# Fitting an antibody to a polymerase nucleotidyl transferase domain

This site posed a problem of mixed chemistry: a helix exposed hydrophobic side chains among acidic ones, beside a strand and loops with their own polar and nonpolar groups. A binder had to cover the greasy surface without stranding the charges. The target was a polymerase nucleotidyl transferase domain-containing protein from the Parcubacteria group, and the binder an antibody Fv.

Target sequence: MSEKEKTSQIIKETLIKNGADFVALFGSFARGNEKAGSDVDILVNFKKPISLFDHAGIEIDLENKTGRKVDLVTEKSLSKYMRPFIMNELVTLYEGR

Starting design: VH: QVQLVQSGAEVKKPGASVKVSCKASGYLNRHSSFHWVRQAPGQGLEWMGYIMYKSGMINYHQNFKDRVTMTRDTSISTAYMELSRLRSDDTAVYYCARLSLLPSEQGGFDPWGQGTTVTVSS VL: DIVMSQSPSSLSASVGDRVTITCKSSQSIRSFVYGKDLLAWYQQKPGKSPKLLIYWASTRASGVPDRFSGSGSGTDFTLTISSLQPEDFATYYCQQLELPLTFGQGTKLEIK

Co-folded model of the target and the binder:
């Protein structure tokens, strides 16, 4: 299993456990041009609203498990300036039904 | 030891916009957020929203979502709040405050900026 | 929005008194990841920015005197000042940190 595949599995498993119903990559990991020090950019949706502290706690847990800095982003928190760029490059890891 | 210094007082007419800056000195961890809170004369504290310092992720209170824009410039450690279409009841002191989301840090707003008085009058 | 009901709205007290201020949230404000109540207390003096006193309901912020303490859990929270000092006359706010963040309406503590 590649390092990218291991990272993606960790992300998927952790976020599903914490109540996510949608998980996707964007940024360098979605484009396939990530470097050893690249952040992991994740678009997530949670079934129920979560606190700022719970969001950060999940983000920190992902950083510990992946060994990378993680930017865990919800669609509602995207600025109108970033949204079109992010939505055009998503690589979906999980979509609940 | 983070300190927050805000831009100076503003006097505006109804319909104008105001942009308040909040410059941080000292170390900011990557799980820091900048929150904006206003206080009308003689009134309590009203949370307006936040921006995550590193990621730029935002959340606006619904009362402001159509008029507020929060941004930051990490190269100069500065957060900004812009409020458009001002009206007289927007007259208030506007505060920025930092919240660290690390479990090892304080789970409340610390520090606060000194406040920026915005007066909206015809 | 989670409503934070502070009580009393104002009170008068003398130096040396024990003062209790309560704050009730309209629903639970507990973080499931951190296992903490997301409740803070602030002190604000006229013309000044608020100052953090207590976070996570009961943890005293750095530099805050021992006479300030926070207690409570779930939806019912209390700030206690065990022996009021002249510099403690101020307005006190509770705050919950679920989204959207909200403050109590404040408690003005005046000299008797």
């Amino acid at each position: 299993m590649s390092e990218k595949e291991k990272t993606s599995q960790i992300i998927k498993e952790t976020l599903i456990k914490n109540g996510a119903d949608f998980v996707a990559l964007f940024g360098s990991f979605a484009r396939g041009n990530e470097k050893a020090g690249s952040d992991v950019d994740i678009l997530v949706n949670f079934k129920k609203p979560i606190s700022l502290f719970d969001h950060a706690g999940i983000e920190i847990d992902l950083e510990n498990k992946t060994g990378r800095k993680v930017d865990l982003v919800t669609e509602k928190s995207l600025s109108k300036y970033m949204r079109p760029f992010i939505m055009n490059e998503l690589v979906t890891l999980y979509e609940g039904r | 030891q983070v300190q927050l210094v805000q831009s100076g007082a503003e006097v505006k007419k109804p319909g104008a916009s105001v942009k308040v800056s909040c410059k941080a000195s000292g170390y900011l961890n990557r799980h820091s957020s900048f929150h904006w809170v206003r206080q009308a004369p003689g009134q309590g504290l009203e949370w307006m929203g936040y921006i995550m310092y590193k990621s730029g992720m935002i959340n606006y209170h619904q009362n402001f979502k159509d008029r507020v824009t929060m941004t930051r410039d990490t190269s100069i450690s500065t957060a900004y709040m812009e409020l458009s279409r001002l009206r007289s009841d927007d007259t208030a002191v506007y505060y920025c405050a930092r919240l660290s989301l690390l479990p090892s840090e304080q789970g409340g707003f610390d520090p606060w900026g000194q406040g920026t008085t915005v007066t909206v009058s015809s | 929005d989670i409503v934070m009901s502070q009580s009393p709205s104002s009170l008068s007290a003398s130096v040396g008194d024990r003062v209790t201020i309560t704050c009730k949230s309209s629903q639970s404000i507990r973080s499931f990841v951190y296992g903490k109540d997301l409740l803070a207390w602030y002190q604000q003096k006229p013309g000044k920015s608020p100052k953090l006193l207590i976070y996570w309901a009961s943890t005293r912020a750095s530099g805050v005197p021992d006479r300030f303490s926070g207690s409570g859990s779930g939806t019912d929270f209390t700030l206690t000042i065990s022996s009021l000092q002249p510099e403690d006359f101020a307005t006190y706010y509770c705050q919950q940190l679920e989204l959207p963040l909200t403050f109590g309406q404040g408690t003005k503590l005046e000299i008797k």

All structures and outcomes here were computed, and none was confirmed by experiment. H: and L: mark the antibody's heavy and light chains, target residues have no prefix, and numbering is sequential along each chain.

In the starting model, both chains surrounded Phe53, CDR-L1 hydrogen-bonded to Asp54, and H:Arg30 paired with Glu63 and Asp71. Each step was made on the best design so far and compared with it.

## Step 1: L:tyrosine 34 to leucine, L:glutamate 98 to histidine

The pair was predicted to be neutral and was dropped. In CDR-L1, leucine retained the tyrosine's packing on Phe53, lost Gly57 and gained a backbone hydrogen bond to Asp54, while L:Phe32 lost its own, perhaps an even trade. In CDR-L3, histidine only grazed Ser51, as glutamate had.

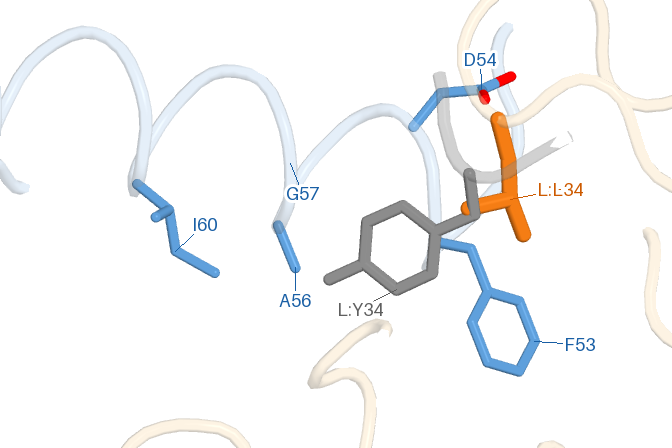
L:tyrosine 34 (gray) to leucine (orange), with target residues including Phe53, Asp54 and Gly57 in blue. Dashes in these pictures mark polar contacts in a single prediction; the description keeps to bonds found in a majority of the models.

## Step 2: L:valine 33 to isoleucine, L:glutamate 98 to tyrosine

This design ranked lower and was set aside. Isoleucine kept the valine's contacts with Asp54 and Ile58 but lost Gly57, while tyrosine added packing against Ile50 and Ser51. These contacts did not clearly explain the decline.

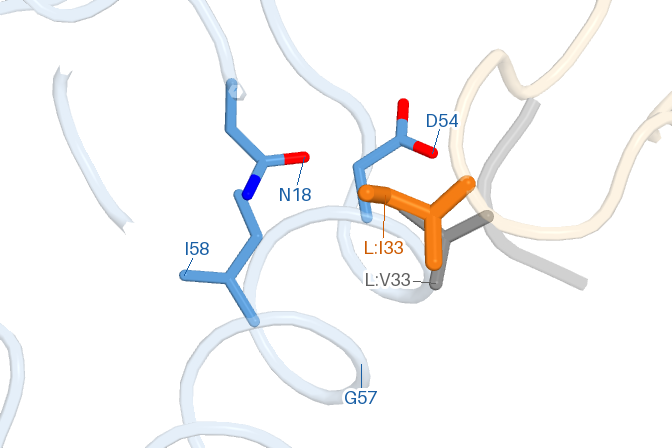
L:valine 33 to isoleucine, beside Asp54, Gly57 and Ile58.

## Step 3: H:lysine 54 to leucine, L:valine 33 to isoleucine

The modelled interaction was essentially unchanged, and neither mutation was kept. In CDR-H2, neither lysine nor leucine steadily touched the target, and isoleucine reproduced the valine's contacts. This hinted that L:Tyr98 had been the liability in step 2.

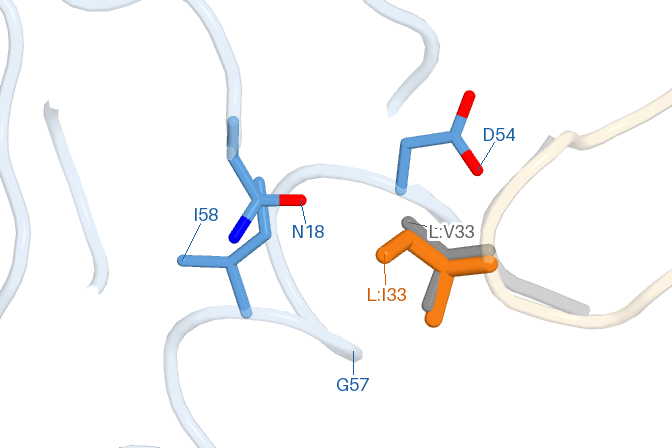
L:valine 33 to isoleucine, with Asn18, Asp54, Gly57 and Ile58.

## Step 4: H:histidine 31 to arginine, L:phenylalanine 32 to lysine

These mutations were predicted to strengthen binding, and both were carried forward. In CDR-H1, histidine had rested on Glu59 and Ile60; arginine kept Ile60 and formed salt bridges with Glu59 and Glu63. H:Pro103 also settled against Ile60. Lysine gave up the phenylalanine's packing on Ile50 and Asp54 but preserved its backbone hydrogen bond. A long cation reaching glutamates one helical turn apart seemed the likelier benefit, though it was not tested alone.

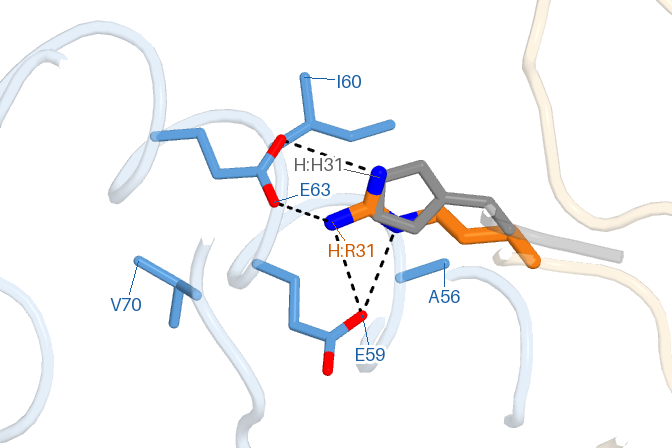
H:histidine 31 to arginine, near Glu59, Ile60 and Glu63.

## Step 5: H:lysine 54 to glycine, H:isoleucine 58 to leucine

The variant ranked about level and was not adopted. Leucine preserved the isoleucine's main-chain hydrogen bond with Ser77 and its packing on Ser79. H:Lys54 had by now formed salt bridges with Asp39 and Asp71, which glycine removed, so they apparently contributed little.

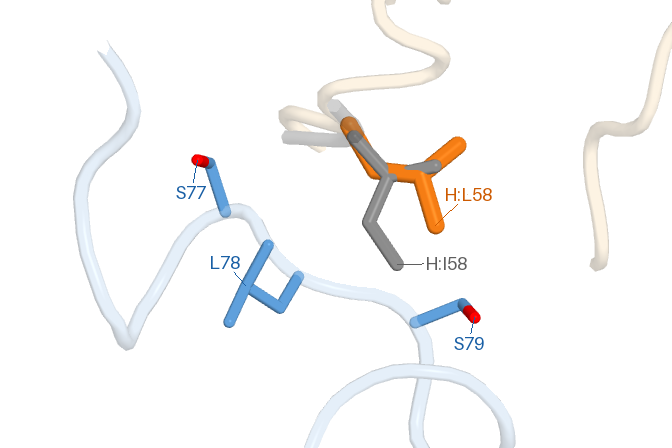
H:isoleucine 58 to leucine, alongside Ser77, Leu78 and Ser79.

## Step 6: H:methionine 57 to tyrosine, H:leucine 99 to asparagine

The result was expected to be a weaker binder and was discarded. Tyrosine kept the methionine's contacts with Val73 and Ser77, exchanging His55 for Leu78 and Met82. In CDR-H3, leucine had packed against Phe53, which asparagine scarcely reached. A polar amide is a poor substitute beside a phenyl ring, although either mutation could have been responsible.

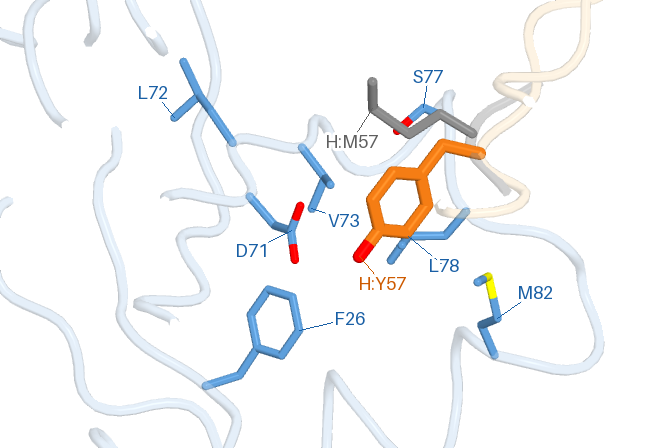
H:methionine 57 to tyrosine, among Val73, Ser77, Leu78 and Met82.

## Step 7: H:arginine 31 to tyrosine, H:lysine 54 to proline

The modelled interaction got weaker, so both were rejected. Tyrosine lay against Ala56, Glu59 and Ile60 and hydrogen-bonded to Glu63, but lacked the arginine's salt bridges. Proline removed the lysine's too, and the links from H:Arg30 to Asp71, H:Met57 to Val73 and H:Ile58 to Ser77 disappeared. Since glycine had been tolerated there, proline may have distorted CDR-H2, compounding the arginine's loss.

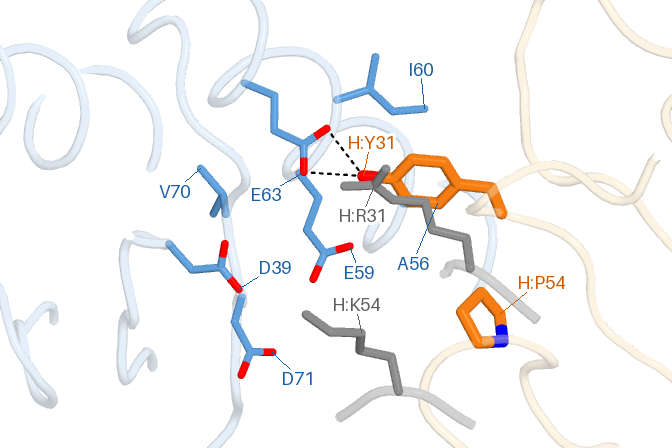
H:arginine 31 to tyrosine and H:lysine 54 to proline, with Asp39, Glu59, Glu63 and Asp71.

## Step 8: H:arginine 31 to histidine, H:isoleucine 58 to threonine

This combination was predicted to be deleterious and went no further. Histidine offered Glu59 and Glu63 hydrogen bonds in place of salt bridges. Threonine held the backbone bond to Ser77 but lost Ser79, while H:Pro103 left Ile60 and L:Lys32 lost its bond to Asp54. Together with steps 4 and 7, this suggested that the arginine's charge mattered.

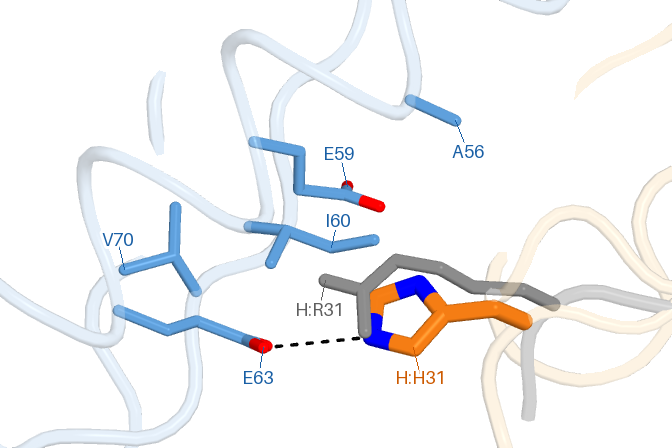
H:arginine 31 to histidine, beside Glu59, Ile60 and Glu63.

## Step 9: L:valine 33 to isoleucine, L:proline 100 to aspartate

The variant ranked higher and became the best design so far. Isoleucine reached Ile58, which valine by then no longer touched. Neither proline nor aspartate steadily contacted the target, but neighbouring L:Leu99 gained packing on Pro49. Replacing the rigid proline may have let CDR-L3 adjust, a plausible contribution given that L:Ile33 had brought no gain in earlier pairings.

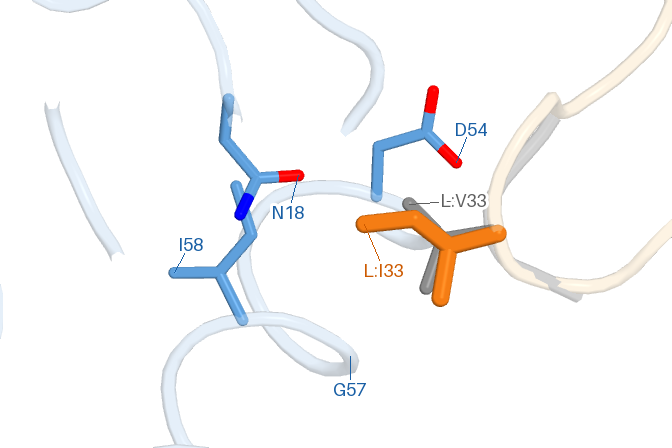
L:valine 33 to isoleucine, near Asp54, Gly57 and Ile58.

## Step 10: H:isoleucine 58 to leucine, L:leucine 97 to aspartate

The pair was predicted to weaken binding and was dropped. H:Leu58 kept Ser77 and Ser79 but lost a contact with Leu78. L:Asp97 still lay against Phe53, putting a carboxylate where leucine had offered hydrocarbon. Because H:Leu58 had been tolerated in step 5, desolvating that charge seemed the more probable cost.

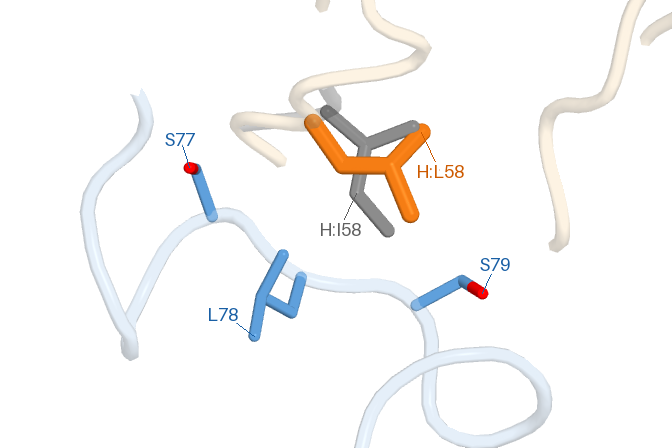
H:isoleucine 58 to leucine, with Ser77, Leu78 and Ser79.

## Step 11: H:glycine 56 to isoleucine, H:proline 103 to isoleucine

The modelled interaction got stronger, and both mutations were retained. Glycine had merely brushed Met82, whereas H:Ile56 packed against Val73 and Leu78. H:Ile103 lost the proline's contact with Ile60, and L:Tyr34 shifted from Phe53 to Gly57. Covering the hydrophobic patch was the simplest explanation, though the mutations were not separated.

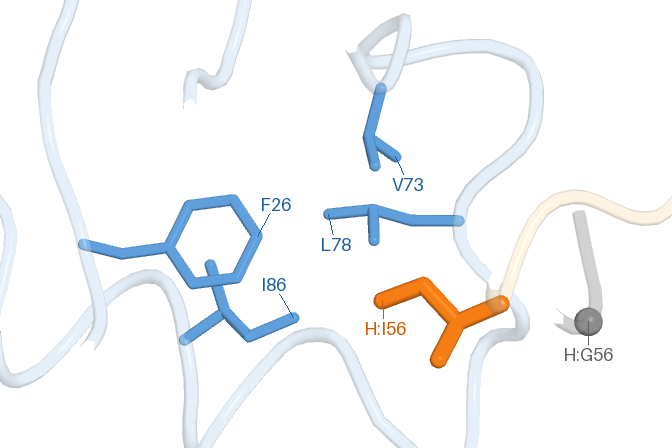
H:glycine 56 to isoleucine, among Phe26, Val73, Leu78 and Ile86.

## Step 12: H:leucine 101 to methionine, L:isoleucine 33 to arginine

The ranking hardly moved, and the best design so far stood. Methionine kept Leu52 and Ala56 but lost Phe53, to which L:Tyr34 returned. Arginine gained a salt bridge with Asp61 and a hydrogen bond to the Gly57 backbone. It gave up Ile58, however, and both it and L:Lys32 lost their backbone bonds to Asp54. Gains and losses may have cancelled.

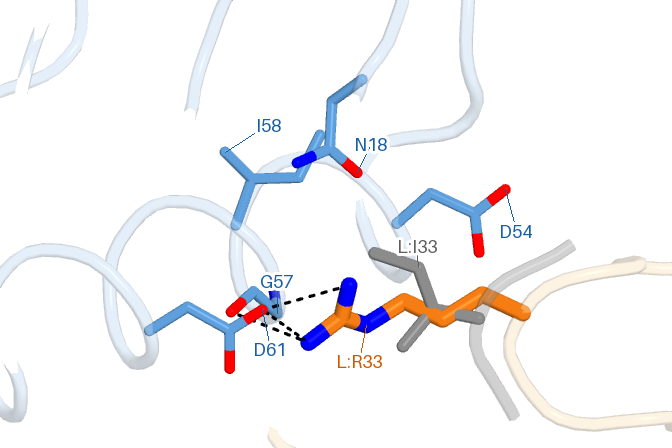
L:isoleucine 33 to arginine, near Asp54, Gly57, Ile58 and Asp61.

## Step 13: L:isoleucine 33 to valine, L:glutamate 98 to methionine

These mutations were predicted to be neutral and were not kept. Valine matched the isoleucine's contacts, and methionine, like glutamate, only skimmed Ser51 and Leu52. That tolerance pointed, without proof, to L:Asp100 as the useful mutation in step 9.

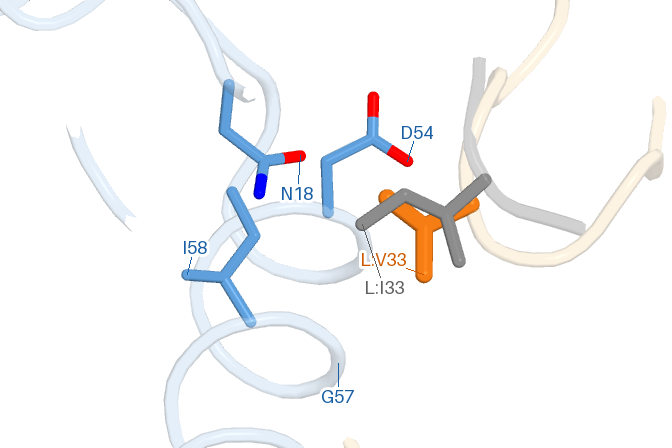
L:isoleucine 33 to valine, beside Asp54, Gly57 and Ile58.

## Step 14: H:histidine 35 to glutamine, L:tyrosine 34 to threonine

Predicted binding stayed about the same, so neither was adopted. Glutamine, like histidine, hardly reached Leu52. Threonine lost the tyrosine's packing on Gly57, and the backbone bonds from L:Lys32 and L:Ile33 to Asp54 vanished. The contacts left it unclear why this cost so little.

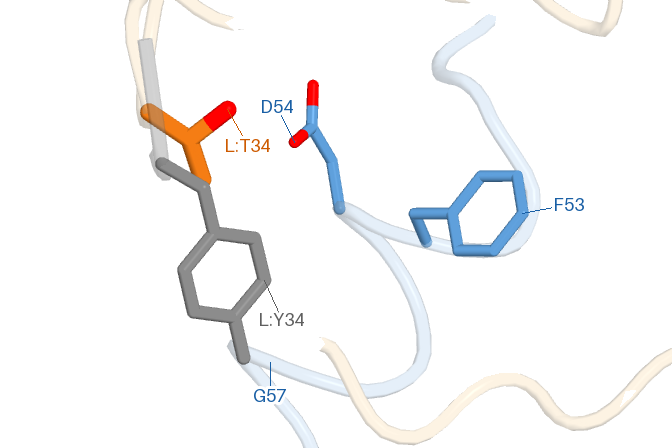
L:tyrosine 34 to threonine, with Phe53, Asp54 and Gly57.

## Step 15: H:serine 55 to histidine, L:leucine 38 to serine

This design was expected to be a weaker binder and was rejected. H:Ser55 had hydrogen-bonded to Asp71; histidine leaned on that residue and bonded to Glu59 instead. L:Ser38 still touched Phe53 but offered less nonpolar surface than leucine, and L:Glu98 came close to the like-charged Asp54. Any of these could have contributed.

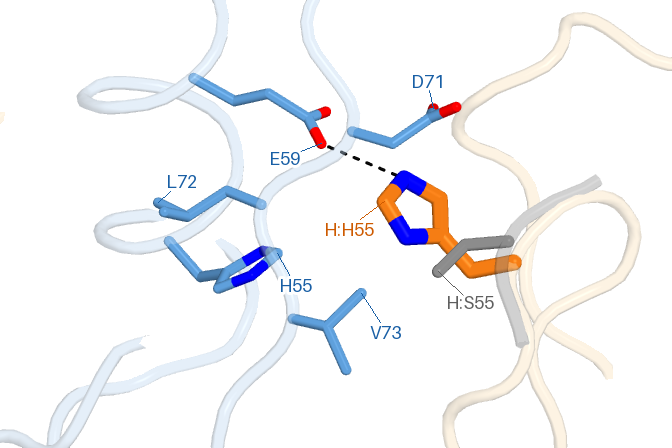
H:serine 55 to histidine, near His55, Glu59 and Asp71.

## The final design

The design from step 11 was the best overall and ranked far higher than the start. It carried H:Arg31, H:Ile56, H:Ile103, L:Lys32, L:Ile33 and L:Asp100.

Final sequence: VH: QVQLVQSGAEVKKPGASVKVSCKASGYLNRRSSFHWVRQAPGQGLEWMGYIMYKSIMINYHQNFKDRVTMTRDTSISTAYMELSRLRSDDTAVYYCARLSLLISEQGGFDPWGQGTTVTVSS VL: DIVMSQSPSSLSASVGDRVTITCKSSQSIRSKIYGKDLLAWYQQKPGKSPKLLIYWASTRASGVPDRFSGSGSGTDFTLTISSLQPEDFATYYCQQLELDLTFGQGTKLEIK

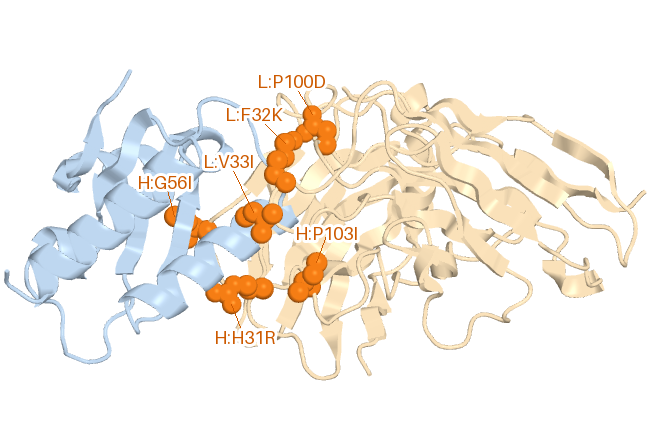
The final complex, with the target pale blue, the binder pale orange and the mutated side chains as orange spheres.

## What this target wanted from a binder

Because mutations came in pairs, individual preferences remained inferences. The predictions favored an aliphatic collar around Phe53, supplied by H:Leu99, H:Leu101, L:Leu38 and L:Leu97. They also favored a long cation, H:Arg31, facing Glu59 and Glu63, and hydrophobic H:Ile56 and H:Met57 over the patch around Val73. Small, polar H:Ser55 suited Asp71, and the H:Ile58 backbone paired with Ser77. Valine served about as well as L:Ile33, while L:Asp100 may have helped indirectly.

The predictions argued against polar or charged replacements in the Phe53 collar, giving up H:Arg31, and possibly proline or bulky rings in this stretch of CDR-H2. They tended to favor side chains that matched the local chemistry over those that merely touched more of the target.